The starting design is a 63-residue minibinder that sits against a thioesterase superfamily protein from Leptospira.

Target sequence: MPKPVRYSYSYLQKVAWGDMDAFGHVNHVVYAKYFENARANYFTDLKLWDTSDTSSQTGPVITHIQVEYRKQVRYPDTLEITMQVDSVSSRSFKISCTMWNQEGDCVATASGEFLWLNFVTQKPTQLPEIYKSLFAQSRV

Starting binder sequence: SLEARVRKIIMRLARENPDVDAIALFENDEGELVVSVNSNSEEMKELFQREVGPDVKVILQPV

Predicted complex (target, then binder):
Amino acid sequence: MPKPVRYSYSYLQKVAWGDMDAFGHVNHVVYAKYFENARANYFTDLKLWDTSDTSSQTGPVITHIQVEYRKQVRYPDTLEITMQVDSVSSRSFKISCTMWNQEGDCVATASGEFLWLNFVTQKPTQLPEIYKSLFAQSRV
Amino acid sequence: SLEARVRKIIMRLARENPDVDAIALFENDEGELVVSVNSNSEEMKELFQREVGPDVKVILQPV
């Protein structure tokens, strides 16, 4: 899989010594954490989520996560995680990423499907307009 | 390109500064190239800003 020429967000994930299992490679569960780290920072950096504000009553909830493992990763390494928005609708969106090693090889891909939820009612609610607007720009 | 050069710089800085555990590179809604560094250190912000140059906006994200 060739590295994209342009993408909306790039996140650098350091591989920790403790991310490896007894076989000397990053454990498969940790890749999902790398996806979540990149997704969380994406929202924070684009000002879609204020981690210091605990008053919010709506937010994204992941409903599906998929990870495809392509190449083993070892400490030390720094992965570049390139994020993109695949689709956006009135109440949901899909984000995917590709994880690249320092040689430019794709080591994994991940995707998540998210629903915008009202935490009080526990029901889907409209994706805020700022999300819809920003995601439309990011896909171009 | 500027983006490609900046990417190489922040990869090196990530390796050289183990206390910085998250760095991001993106274009904001005003079209500016931004490097976001997860750190509480103004010294770290100044380091990244110096290395990437004046055409890139460096911000801190508190940890």

The binder's first strand pairs with a target strand, joining the backbones of binder I23 and L25 to target L12 and S10. Its first helix covers target L12, T78 and E80, while its second strand reaches N41 and D45 on a target helix. All structures and effects described here come from computer prediction, and real binding may differ.

Each candidate is compared with the baseline, the best design up to that point. A replacement is carried forward only if it improves predicted binding.

## Candidate 1: V20->L

Binder V20, in a loop, makes a backbone hydrogen bond to target K14. What does a larger leucine do here?

Prediction: Predicted binding is unchanged. Leucine only grazes K14, so its extra bulk apparently finds little to pack against.

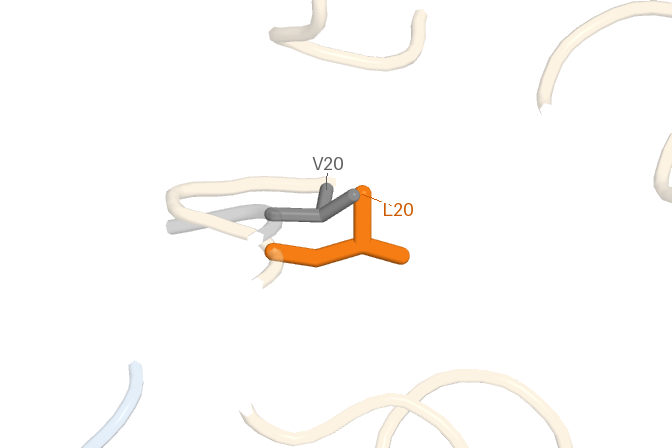
V20->L, with the old side chain gray and the new one orange; target residues, blue in other close-ups, are too distant to appear. In every panel, a dashed line is a polar contact in that particular model; the text follows the consensus of the predictions, so the two can differ.

## Candidate 2: E27->W

On the binder's first strand, E27 forms a salt bridge with target R6. What happens when tryptophan takes its place?

Prediction: Predicted binding is improved, and W27 joins the baseline. Tryptophan rests against R6. Its broad ring may suit arginine's flat charged group better than a salt bridge that competes with water.

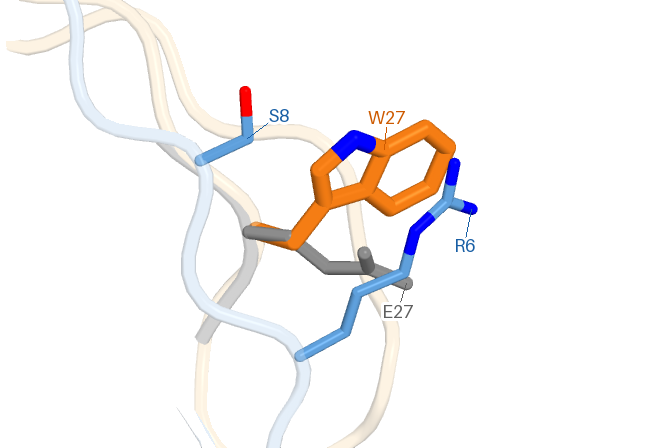
E27->W beside target R6 and S8.

## Candidate 3: V20->S

Binder V20 reaches target K14 through a backbone hydrogen bond. How does a small, polar serine compare?

Prediction: The replacement leaves predicted binding unchanged. Serine keeps that bond and adds another to K14, perhaps gaining no more than it gives up in bonds to water.

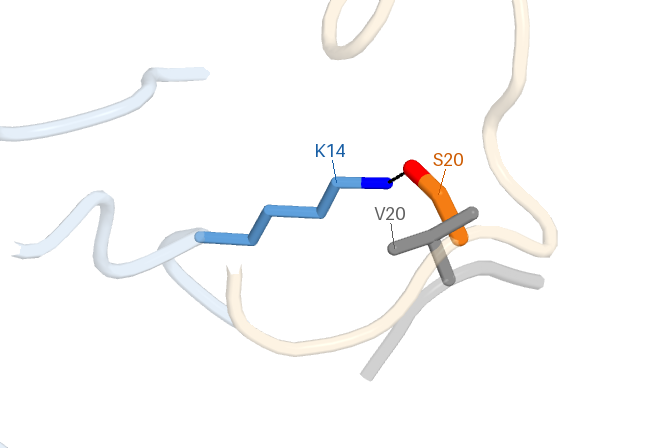
V20->S with target K14.

## Candidate 4: L25->V

Binder L25 pairs its backbone with target S10. What follows from putting the shorter valine in this strand?

Prediction: Predicted binding is reduced, so L25 stays. The binder can no longer be placed reliably on the target. Valine branches close to the backbone and might disturb local packing, though no contacts are available to confirm this.

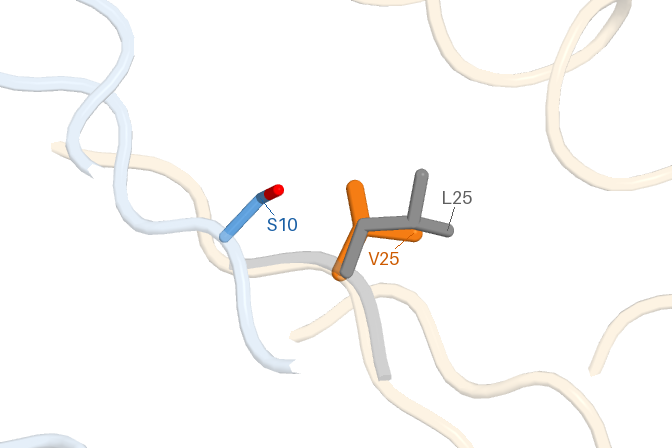
L25->V near target S10.

## Candidate 5: M11->Y

M11, on the binder's first helix, lies against target L12 and T78. How does tyrosine fare?

Prediction: Binding is predicted to be unchanged. The ring meets L12 and hydrogen-bonds to target E80, and binder R7 gains a hydrogen bond to target Y7. Losing the T78 contact may offset these gains.

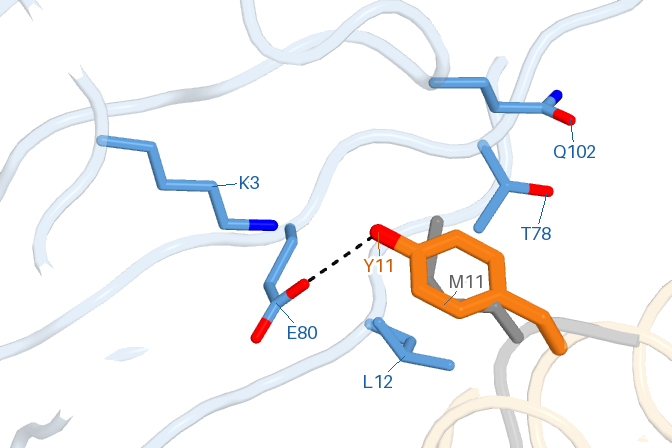
M11->Y among target L12, T78 and E80.

## Candidate 6: W27->R

Binder W27 leans on target R6. What is the effect of an arginine at this strand position?

Prediction: Predicted binding is unchanged, and W27 remains. Arginine gives up R6 and merely brushes target S8 and L46. This suggests that the earlier gain owed as much to removing glutamate as to adding a ring.

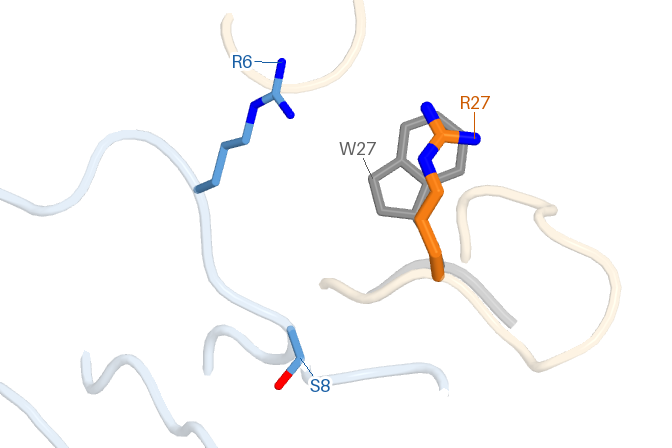
W27->R near target R6 and S8.

## Candidate 7: S36->K

S36, on the binder's second strand, hydrogen-bonds to target D45. What does a long, positive lysine do?

Prediction: Predicted binding is greatly improved, and K36 enters the baseline. Lysine lies along D45, forms a salt bridge with it and hydrogen-bonds to target N41. Its reach and complementary charge probably explain the gain. The binder loop also adjusts, with D21 taking over backbone bonding to target K14 from N17, P18 and V20.

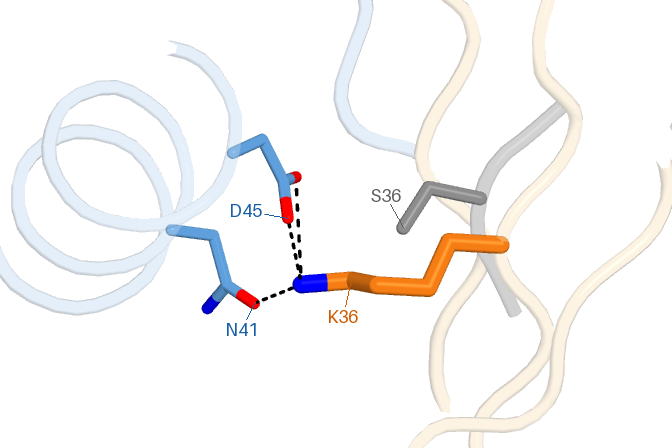
S36->K with target N41 and D45.

## Candidate 8: N38->I

Farther along that strand, binder N38 makes only glancing contact with target Y11. How does isoleucine compare?

Prediction: The result is improved predicted binding, and I38 is carried forward. Isoleucine packs against the Y11 ring, which likely prefers a nonpolar neighbor to an amide. Backbone bonding to target K14 returns from binder D21 to N17 and V20.

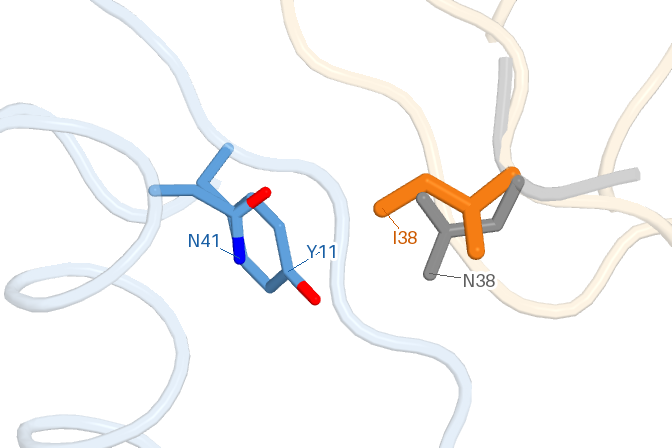
N38->I beside target Y11 and N41.

## Candidate 9: E3->L

Early in the first helix, binder E3 forms a salt bridge with target R6. What if leucine replaces it?

Prediction: Predicted binding is unchanged. Leucine makes no lasting target contact, which suggests that the salt bridge contributes little.

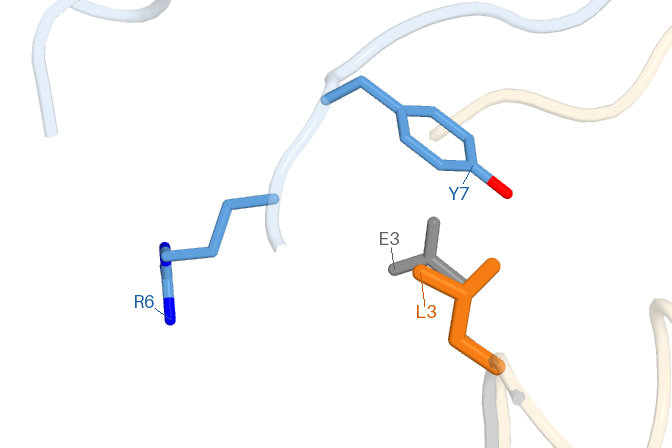
E3->L near target R6 and Y7.

## Candidate 10: I10->V

Binder I10 presses on target L12 from the first helix. What comes of trimming it to valine?

Prediction: There is no appreciable change in predicted binding. Valine still reaches L12, so the extra carbon seems dispensable.

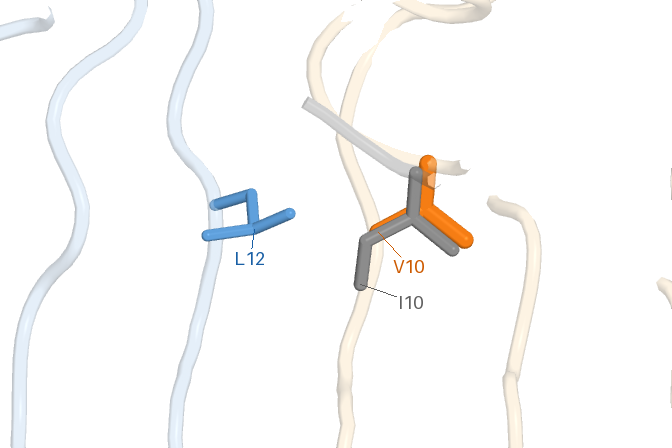
I10->V with target L12.

## Candidate 11: L25->N

The backbone of binder L25 bonds to that of target S10. How does polar asparagine fare here?

Prediction: Predicted binding is unchanged. The strand pairing survives, although binder I38 loses contact with target Y11. Like leucine, asparagine branches farther from the backbone than valine does, so shape may matter more here than polarity.

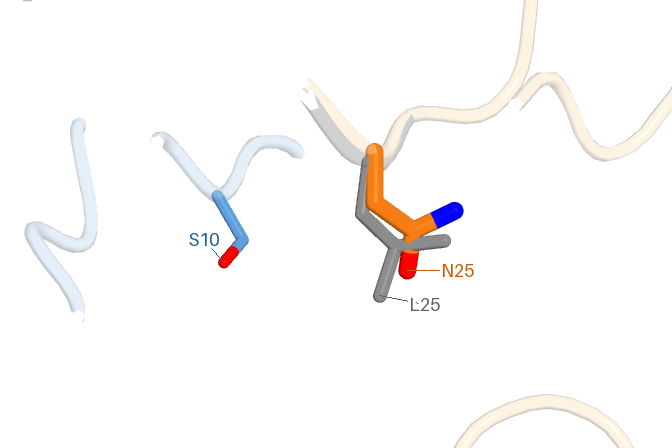
L25->N beside target S10.

## Candidate 12: V20->Q

Binder V20 shares backbone bonding to target K14 with binder A14 and N17. What does glutamine do in this loop?

Prediction: This replacement reduces predicted binding. Glutamine scarcely reaches K14, and A14 and N17 lose their bonds to it, though binder P18 gains one. Binder M11 also leaves target T78. Since leucine and serine are tolerated on earlier baselines, a shifted loop is a likelier cause than size or polarity alone.

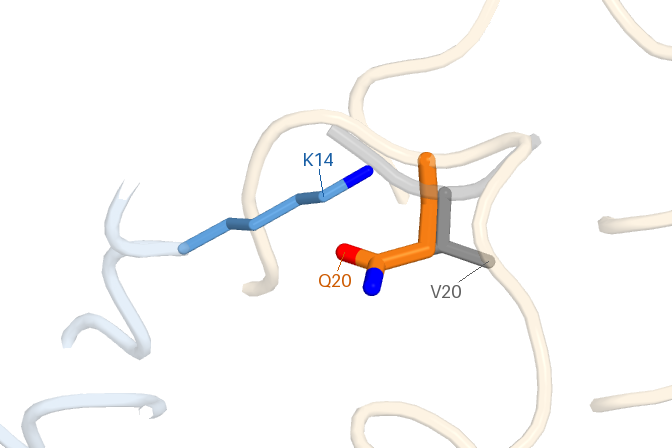
V20->Q near target K14.

## Candidate 13: F26->H

F26, on the binder's first strand, rests against target Y9 and D45. How does histidine's ring compare?

Prediction: Predicted binding is reduced. Histidine touches the same residues, while binder D29 loses its salt bridge to target K47. The smaller, more polar ring probably fills this site less well.

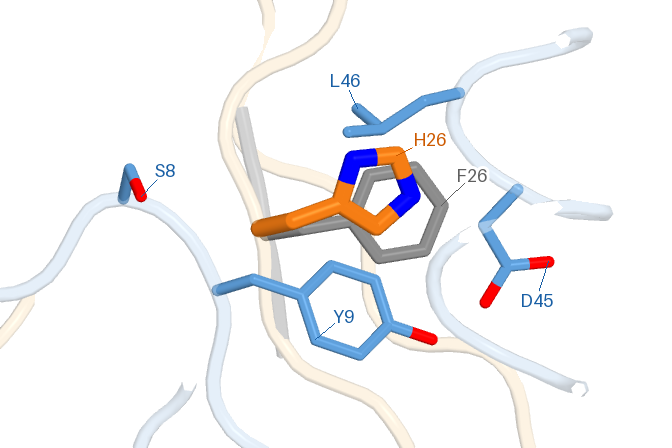
F26->H among target Y9, D45 and L46.

## Candidate 14: F26->Y

Binder F26 still sits on target Y9 and D45. What happens when tyrosine adds a hydroxyl to the ring?

Prediction: Binding is expected to be unchanged, so F26 stays. Tyrosine preserves both contacts, suggesting that the shared six-membered ring does the work.

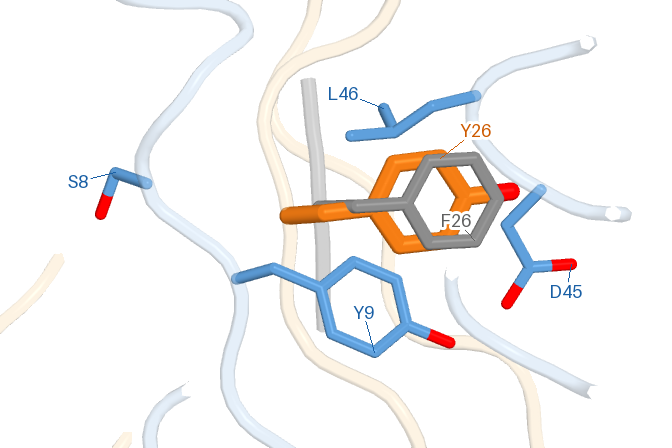
F26->Y with target Y9, D45 and L46.

## Candidate 15: M11->Q

Binder M11 covers target L12 and T78. How does glutamine, similar in length but polar, perform on this helix?

Prediction: Predicted binding is unchanged. Glutamine exchanges that packing for a hydrogen bond to target E80, apparently an even trade.

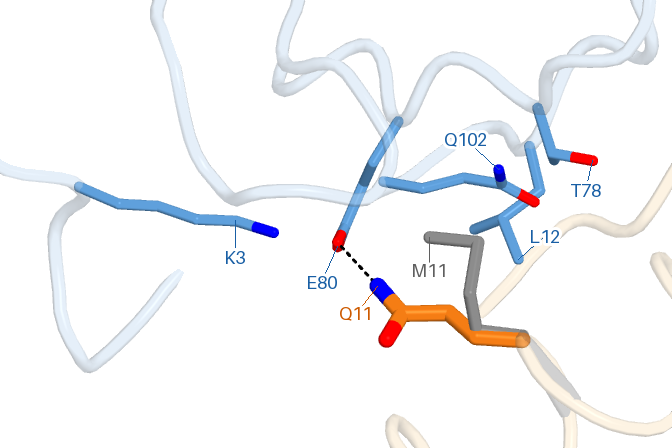
M11->Q among target L12, T78 and E80.

## Candidate 16: A14->F

Late in the first helix, binder A14 makes a backbone hydrogen bond to target K14. What does a bulky phenylalanine do?

Prediction: It leaves predicted binding unchanged. The bond persists, and the ring spreads over target L12, Q13, K14 and T78. Binder I38 loses contact with target Y11, however, which may cancel the benefit.

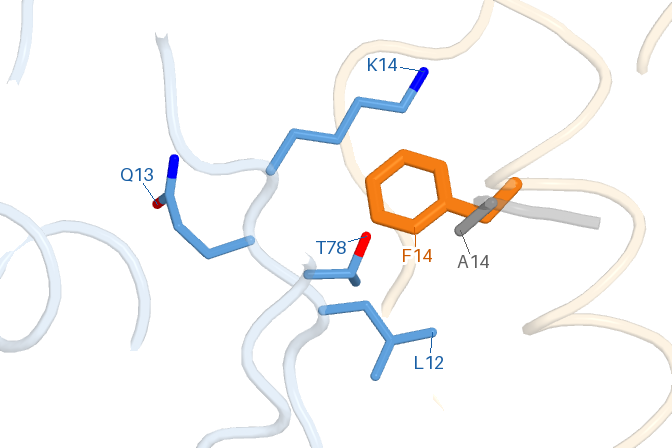
A14->F beside target L12, Q13, K14 and T78.

## Candidate 17: F26->D

The ring of binder F26 contacts target Y9 and D45. What follows from replacing it with aspartate?

Prediction: Predicted binding is sharply reduced, and no dependable bound arrangement emerges. Aspartate removes the ring and would put a negative charge near D45, both plausible causes.

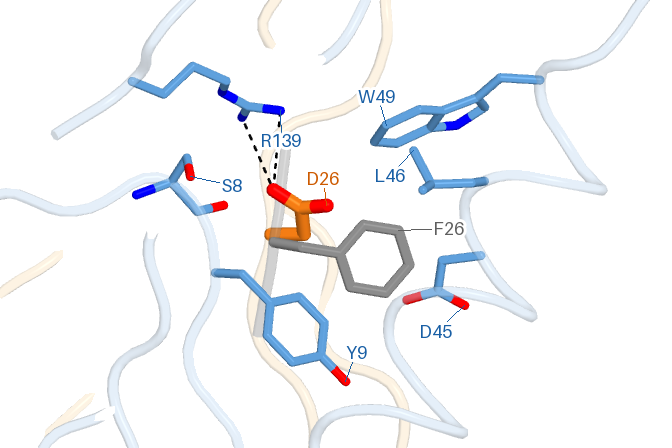
F26->D near target Y9, D45, L46 and W49.

## Candidate 18: F26->I

Binder F26 offers target Y9 and D45 a flat, nonpolar surface. How does isoleucine, also nonpolar, compare?

Prediction: A large reduction in predicted binding follows, with the binder's placement again uncertain. Hydrophobicity alone seems insufficient, and the site appears to need a broad aromatic ring.

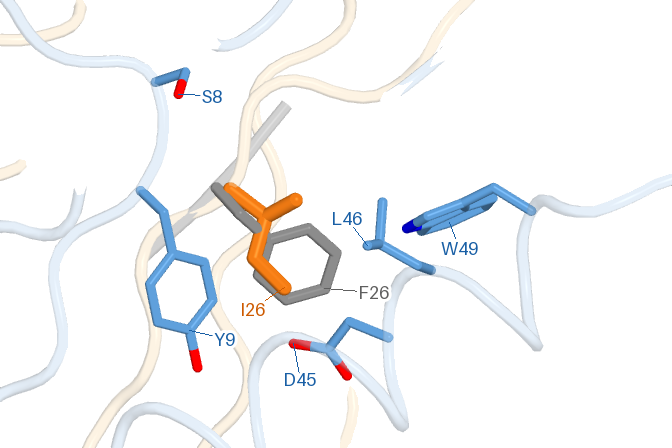
F26->I with target Y9, D45, L46 and W49.

## Candidate 19: I23->P

Binder I23 engages target L12 through both backbone pairing and side-chain packing. What does proline do in this strand?

Prediction: Predicted binding is greatly reduced. Both kinds of contact with L12 persist, but binder M11 moves from target T78 to Q102, binder D29 loses target K47, and binder I38 loses target Y11. Proline's rigid ring and missing backbone NH probably distort the strand and shift the wider interface.

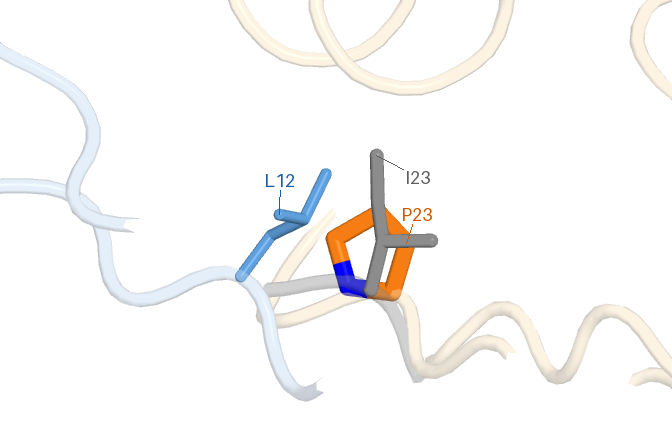
I23->P beside target L12.

## The final design

The best design is candidate 8, which combines E27->W, S36->K and N38->I. Its predicted binding is greatly improved over the start, and its interface is modelled with confidence.

Final binder sequence: SLEARVRKIIMRLARENPDVDAIALFWNDEGELVVKVISNSEEMKELFQREVGPDVKVILQPV

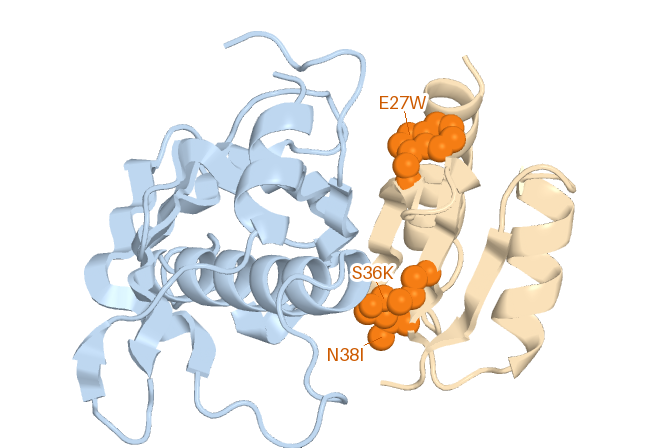
The final complex, with the target pale blue, the binder pale orange and side chains that differ from the start as orange spheres.

## What this target wants

The predictions favor a binder strand that pairs with target S10 and L12 through positions 25 and 23, with phenylalanine or tyrosine at 26 against target Y9 and D45. On the next strand, they favor lysine at 36 for target D45 and N41, and a nonpolar isoleucine at 38 for target Y11. Tryptophan or arginine is preferred to glutamate at binder position 27, although W27 has no steady target contact in the final model, so the reason remains uncertain.

The binder's first helix covers target L12 and tolerates the replacements tried at 3, 10, 11 and 14, without gaining from new contacts. The predictions argue against proline at binder position 23 and aspartate or isoleucine at 26, and less strongly against histidine at 26, valine at 25 and glutamine at 20.